Substitutions in an antibody Fv directed at a DUF3006 domain-containing protein

The Fv covered a largely helical surface, rich in acidic side chains and bordered by a short strand, on a DUF3006 domain-containing protein from Methanobacteriales. All structures and effects described here were computed, by predicting each complex and assessing its interface, and none was measured.

Target sequence: MLYDMRLPPGITHTTMAEIIDEYKVELIQTDDGPVLRGELEELERARERILESIRKRIEELENPGSMEK

Starting Fv: VH: QVQLVQSGAEVKKPGASVKVSCKAFGYTFTDSSLHWVRQAPGQGLEWVGWISPRSGNTNYAQKFQGRVTMTRDTSISTAYMELSRLRSDDTAVYYCARFFQRDPDGNIWGQGTMVTVSS VL: DIQMTQSPSSVSASVGDRVTIACRASESILDFLNWYQQRPGKAPQLLIYAAFTLQSGVPSRFSGSGSGTDFTLTINSLQPEDFATYYCQQSMKRPRTFGGGTKLEIK

Structure prediction before any mutation:
């Protein structure tokens, strides 16, 4: 059974392309904005990966010097 | 700093197999997918397949299904592509690539591995 | 699979010229379009992502435009190091697919 998942704010093109590569989900444009469409288990895995990417990006903003290593 | 280093050139006979390695440096190997892309001499880029280092999941282009196997060893940050039953039209440079563009080190390609298939 | 069609397949130009390369997708890819530059004997390198955003370190003479199905790479005031082959790539649907390439040669 296919479900639609709203995208969290802060997702980038790069992260979206990675999600589409890795999970059996499809980006669908709707009148209310873009959604990911897929099976529930795949969408839940994709959501966890997206949140991980956002957390990592927030960490990089808080610690910019560490990226130079 | 961030780089992908591939194994050296290979010369093979038709019917043999080849295994190309791709070792990651300077980033967490399990954070992004690795793609394999090949380029025959004088030709364009052709996507071969993809592996998730985190899960080991793979996806192959249909023309390679049944002949290609992609694996990885996370303990040494290395991905592998093995192509079997080689034909002369498999002669190409094989690249591993990370397509993560937003990072300043973003899109990183290995140096390429020339595989020559000849009698 | 989404088919990516580039035109022209090759173009001859002189240093200082303005060059435009087209890429068309067989279905909408929104702005999930990347451009790569490949110099002879080298691996491809990302030039533009998200249709118009220059990768860090890419000169401002490069620009991208378009959305949906029709995209353009423009090089203003061509330099000697720009003679290379250019590929578009869509990242909207798997598998990721490349255009056939456009070879930019010295006239």
């Amino acid at each position: 059974m296919l479900y639609d998942m709203r995208l969290p704010p802060g997702i980038t093109h790069t992260t979206m392309a990675e999600i589409i590569d890795e999970y059996k989900v499809e980006l669908i444009q709707t009148d209310d904005g873009p959604v990911l469409r897929g099976e529930l288990e795949e969408l839940e895995r994709a959501r966890e990966r997206i949140l991980e990417s956002i957390r990592k990006r927030i960490e990089e903003l808080e610690n910019p010097g560490s990226m130079e290593k | 700093q961030v780089q992908l280093v591939q194994s050296g050139a290979e010369v093979k006979k038709p019917g043999a197999s080849v295994k190309v390695s791709c070792k990651a440096f300077g980033y967490t190997f399990t954070d992004s997918s690795l793609h394999w892309v090949r380029q025959a001499p004088g030709q364009g880029l052709e996507w071969v397949g993809w592996i998730s280092p985190r899960s080991g999941n793979t996806n192959y282009a249909q023309k390679f299904q049944g002949r290609v196997t992609m694996t990885r060893d996370t303990s040494i940050s290395t991905a592998y592509m093995e192509l079997s039953r080689l034909r002369s039209d498999d002669t190409a440079v094989y690249y591993c690539a990370r397509f993560f563009q937003r990072d300043p080190d973003g899109n990183i390609w290995g140096q390429g591995t020339m595989v020559t298939v000849s009698s | 699979d989404i088919q990516m069609t580039q035109s022209p397949s090759s173009v001859s130009a002189s240093v200082g010229d303005r060059v435009t390369i087209a890429c068309r997708a067989s279905e909408s890819i929104l702005d999930f379009l990347n451009w790569y530059q490949q110099r002879p004997g080298k691996a491809p390198q990302l030039l533009i992502y998200a249709a118009f955003t220059l990768q860090s370190g890419v000169p401002s003479r490069f620009s991208g435009s378009g959305s949906g199905t029709d995209f353009t790479l423009t090089i203003n005031s061509l330099q000697p190091e720009d003679f290379a082959t250019y590929y578009c790539q869509q990242s909207m649907k798997r598998p990721r697919t490349f255009g056939g390439g456009t070879k930019l040669e010295i006239k």

Numbering runs sequentially along each chain. Binder residues carry the prefix VH or VL, and unprefixed residues belong to the target. Each design was made from the best one so far, called the template, and compared with it.

The first design combined VH S33F/VL D31S. VH S33 had grazed E18 and E22, while VL D31 had packed against H13 and hydrogen-bonded to it. After these substitutions, the binder was predicted to bind far more loosely. No reliable pose emerged, so crowding by the phenyl ring and loss of the H13 bond both remained possible causes.

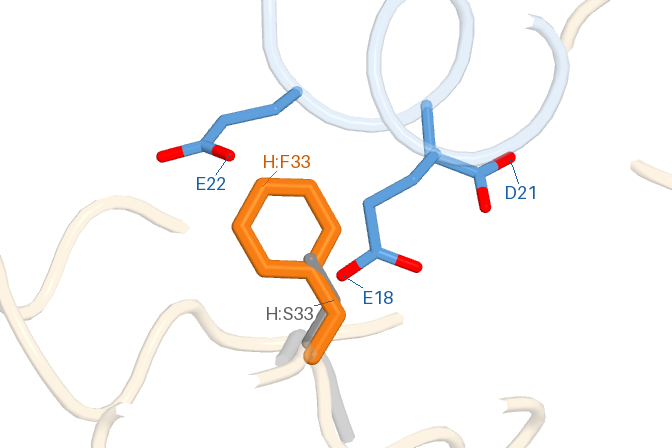
VH S33F overlaid on the template's pose near E18, D21 and E22, with the old side chain gray, the new one orange and target residues blue. The close-ups each come from a single predicted structure, whose polar contacts are dashed; the text counts only contacts that most of the models share.

In VH D31E/VL M92V, the original aspartate had formed a salt bridge with K56 and a backbone hydrogen bond to R49, close to E52, and the methionine had rested on L27. The pair was neutral for predicted binding. Glutamate kept the salt bridge and valine the L27 contact, which suggested that the relevant chemistry was conserved.

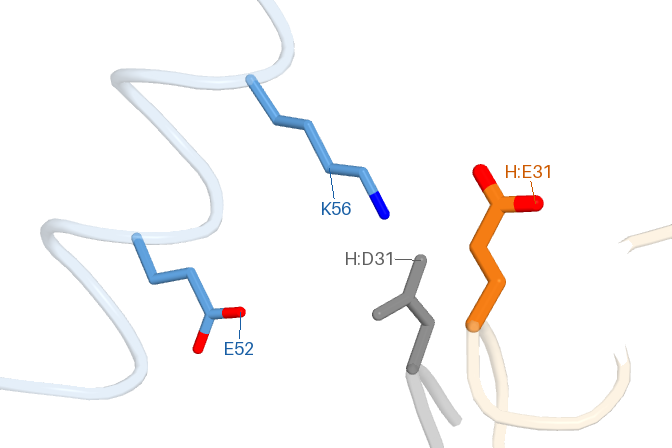
VH D31E with E52 and K56.

VL L30F replaced a leucine that lay against Q29. Carrying it, the binder was expected to attach less firmly. The complex could not be modelled with confidence, although a rigid ring may have fitted this site less readily than leucine.

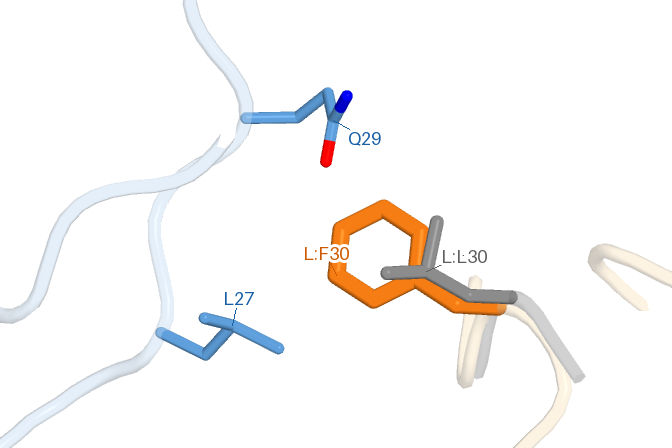
VL L30F with L27 and Q29.

VH Q101R altered a glutamine in marginal contact with T14. Computed binding remained comparable, and the starting Fv stayed the template. The arginine found no steady partner in this pose, and VH H35 lost its packing against D21.

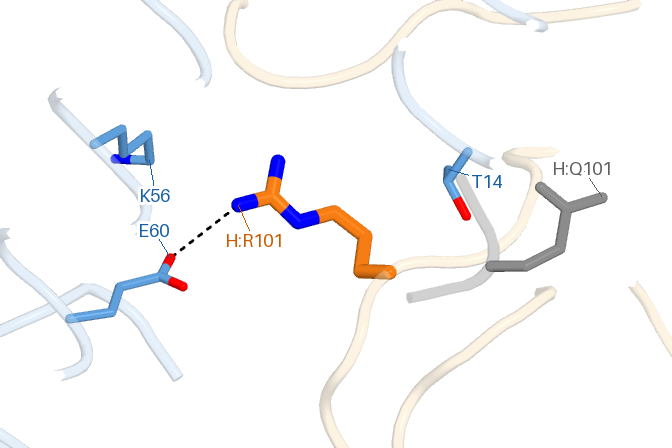
VH Q101R with T14, K56 and E60.

VH F100Y/VL R96W changed a phenylalanine that skimmed T14 and an arginine salt-bridged to D21. With both in place, predicted binding rose, and this design became the template. The pose shifted: VH Y100 packed against E18 and E22 and hydrogen-bonded to E22, while VL W96 lay against D21. VH S33 and VH W50 gained hydrogen bonds to D21, although VH H35 and VH W50 lost packing. The new bonds may have outweighed the lost salt bridge, but neither substitution could be credited alone.

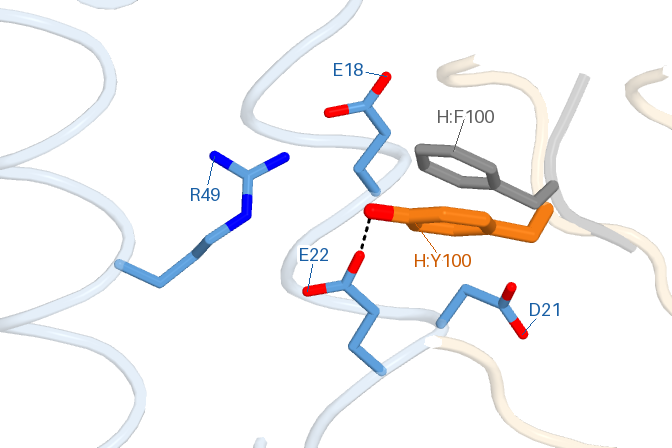
VH F100Y with E18, D21, E22 and R49, the earlier binder overlaid on the new pose.

VH Y100N then removed the ring that contacted E18 and E22. In the model, the binder likely bound as before, and tyrosine was retained. Asparagine only brushed E22, implying that the tyrosine's contacts were dispensable.

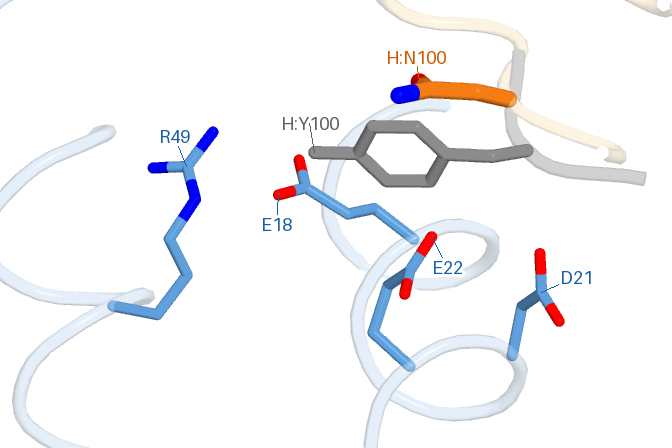
VH Y100N with E18, D21, E22 and R49.

VH D31K reversed the charge of a residue that now scarcely reached E22. The prediction made it a winner for binding, and it was carried forward. Lysine was equally peripheral, but VH R54 gained packing against Y23 and a salt bridge with E42, near the like-charged R45. Any benefit therefore seemed indirect.

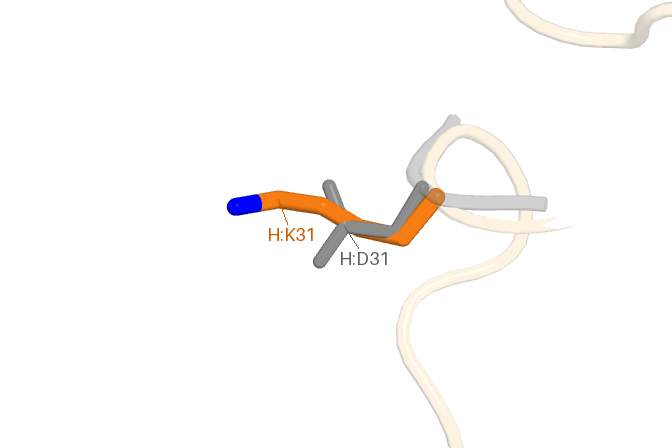
Close-up of VH D31K.

VH S33I/N57E replaced a serine hydrogen-bonded to the side chain and backbone of D21, and an asparagine that lay against K24 and bonded to E42. Carrying both, the binder was expected to attach much less firmly. No dependable pose was obtained. Isoleucine could have crowded D21, and glutamate could have repelled E42.

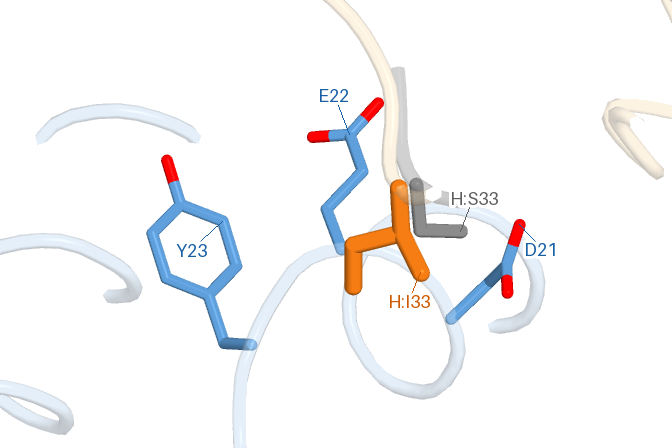
VH S33I overlaid on the template's pose, with D21, E22 and Y23.

VH R54K/R102G exchanged two arginines, the first engaging Y23 and E42, the second packed against and salt-bridged to E18. Modelled binding deteriorated. Lysine held no steady contact and glycine merely grazed T14 and E18, so either loss could have contributed.

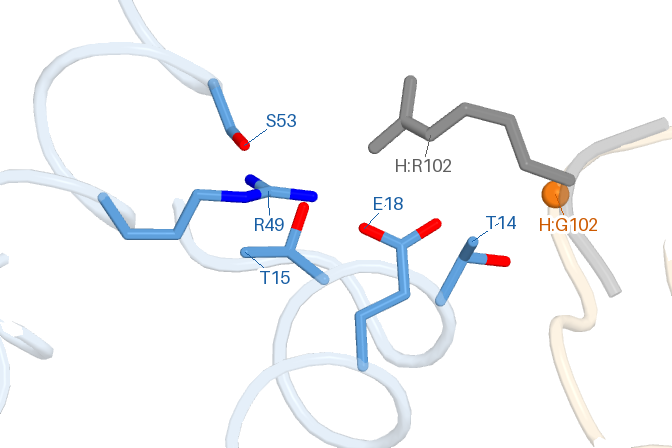
VH R102G with T14, T15, E18, R49 and S53.

VH K31D/Y100L restored aspartate at the fringe of E22 and replaced the tyrosine resting on E18. With these in place, predicted binding stayed level, and the template was kept. Leucine made only glancing contacts, and VH R54 lost its E42 salt bridge. The contacts did not explain why undoing the earlier lysine substitution cost nothing here.

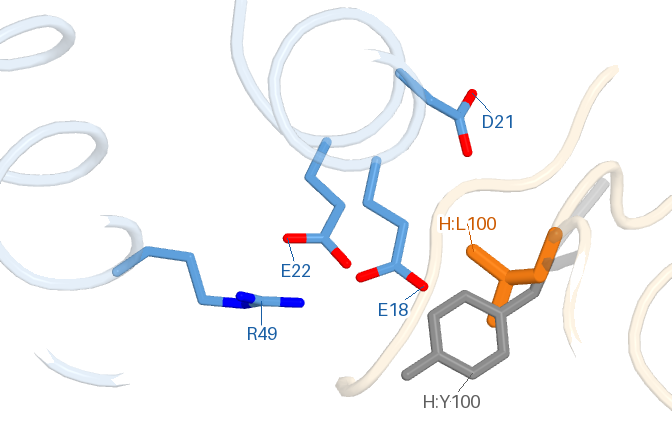
VH Y100L with E18, D21, E22 and R49.

VH S33G/Q101R changed the serine bonded to D21 and a glutamine that lightly touched A17. Afterward the binder was predicted to bind more tightly, and both substitutions entered the template. Glycine bonded to D21 through its backbone, and arginine packed against A17. VH Y100 lost its packing on E18, and VL R94 and VL W96 lost contacts with D21. Glycine may have eased the fit around D21, but the earlier neutral result for VH Q101R came from another pose and did not isolate its role.

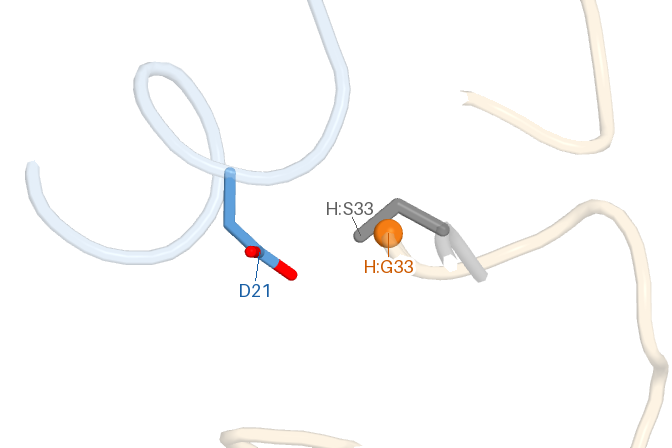
VH S33G with D21.

In VH D105P/VL M92I, the aspartate had lacked a steady target contact and the methionine had lain against L27. The pair was a predicted winner for binding and was adopted. Isoleucine kept the L27 contact and proline made none, while VH R101 gained packing against E18 and a salt bridge with E22, despite nearby R49. Proline may have reshaped CDR-H3, although it was not tested alone.

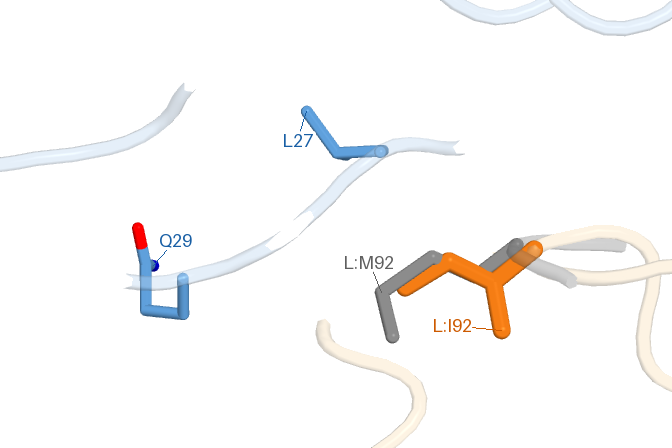
VL M92I with L27 and Q29.

VH G33N/F99M replaced the glycine bonded to D21 and a phenylalanine with no stable target contact. Carrying these, the binder was expected to attach far less firmly. Its pose was uncertain. As in the designs with phenylalanine or isoleucine at VH 33, crowding was plausible, though VH F99 might also have supported its loop.

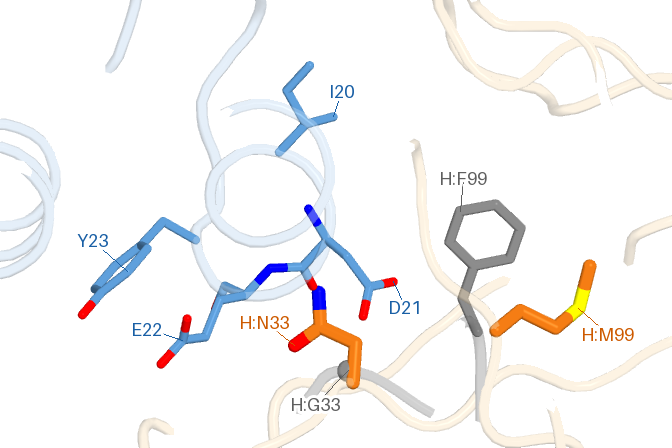
VH G33N/F99M overlaid on the template's pose, with I20, D21, E22 and Y23.

VH R54K/R101E altered the arginine contacting Y23 and E42 and the one contacting E18 and E22. Computed binding deteriorated sharply. Lysine hardly reached Y23, glutamate had no steady partner, and VH R102 lost hydrogen bonds to T15 and E18. Repulsion between the new carboxylate and the acidic helix probably added to the loss of the arginine contacts.

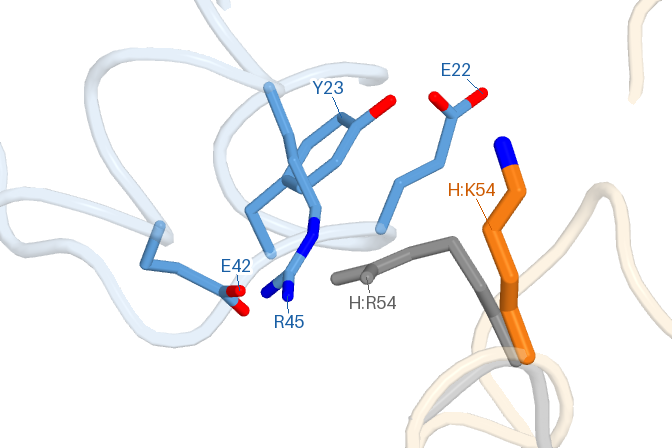
VH R54K with E22, Y23, E42 and R45.

VH K31Y/R101L replaced the lysine bordering E22 and the arginine salt-bridged to it. With both in place, predicted binding fell. Tyrosine stayed peripheral and leucine settled on A17. VH S52 gained a bond to the E22 backbone and VH R102 packed against E18, but the latter lost its T15 bond and VL D31 its H13 packing. Leucine's inability to pair with E22 offered one likely explanation.

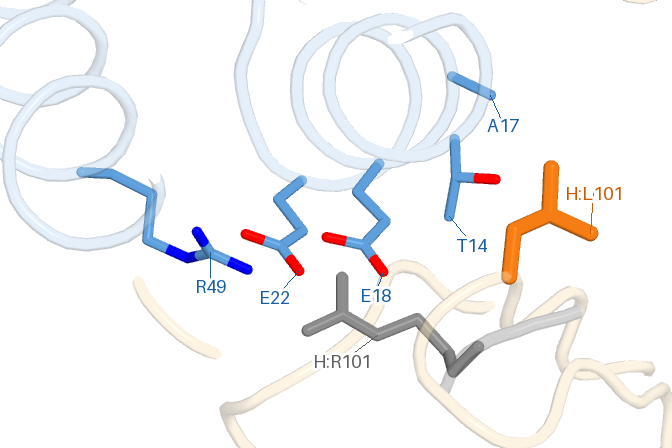
VH R101L with T14, A17, E18, E22 and R49.

VH S52N/VL I92F enlarged a serine that grazed E22 and the isoleucine on L27. After this change, the binder was predicted to bind more loosely. Asparagine bonded to the E22 backbone, phenylalanine still met L27, and VL R94 bonded to the D21 backbone. However, VH W50 and VH R54 lost their packing against Y23, and the E42 salt bridge disappeared, suggesting that CDR-H2 had been displaced.

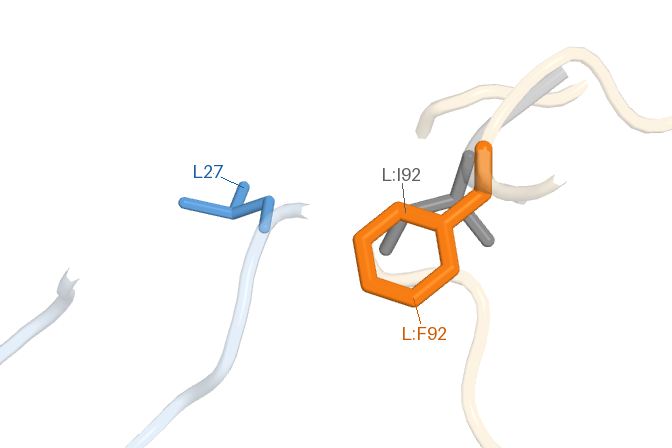
VL I92F with L27.

VH W50D removed a tryptophan that bonded to the D21 backbone and packed against D21, Y23 and K24. It was a loser for predicted binding by a wide margin. Aspartate made no lasting contact, and the links from VH N57 to E42 and VL K93 to E26 were lost. New contacts from VL R94 to D21 and VL W96 to I20 apparently could not compensate for replacing a broad ring with a small acid beside D21.

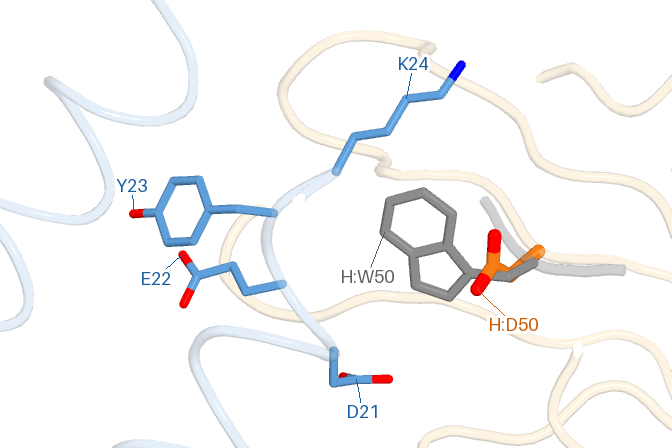
VH W50D with D21, E22, Y23 and K24.

The best design overall carried VH D31K/S33G/F100Y/Q101R/D105P and VL M92I/R96W. It was predicted to bind far better than the starting Fv, and its interface was modelled with moderate confidence.

Final Fv: VH: QVQLVQSGAEVKKPGASVKVSCKAFGYTFTKSGLHWVRQAPGQGLEWVGWISPRSGNTNYAQKFQGRVTMTRDTSISTAYMELSRLRSDDTAVYYCARFYRRDPPGNIWGQGTMVTVSS VL: DIQMTQSPSSVSASVGDRVTIACRASESILDFLNWYQQRPGKAPQLLIYAAFTLQSGVPSRFSGSGSGTDFTLTINSLQPEDFATYYCQQSIKRPWTFGGGTKLEIK

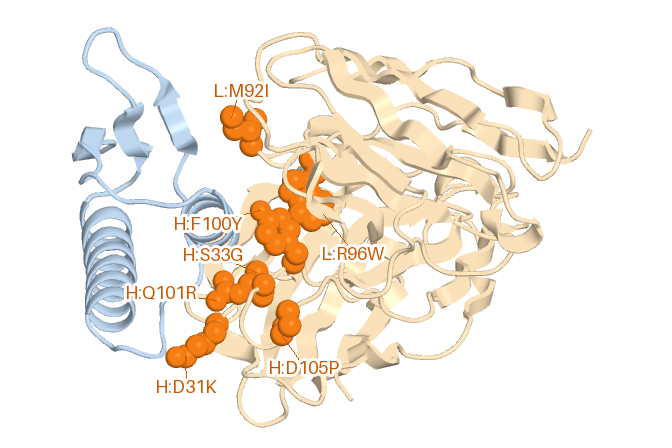
The whole final complex, with the target pale blue, the binder pale orange and side chains that differ from the start as orange spheres.

Taken together, the predictions favored a binder centered on D21, with hydrogen bonds from VH G33, H35 and W50. The tryptophan, which also covered Y23 and K24, had the clearest individual support. Around this center they favored arginines at VH 54, 101 and 102, facing E42, E22 and E18 respectively, and a neutral hydrogen-bonding residue at VH 57, although this evidence came from paired substitutions. On the other chain, VL D31 engaged H13, the ring of VL F32 spanned H13, M16, A17, I20 and L27, an aliphatic residue at VL 92 met L27, and VL K93 paired with E26. VH 100 tolerated varied side chains. The predictions argued against residues larger than serine at VH 33, acids at VH 50, 57 or 101, lysine at VH 54, and phenylalanine at VL 30 and possibly VL 92.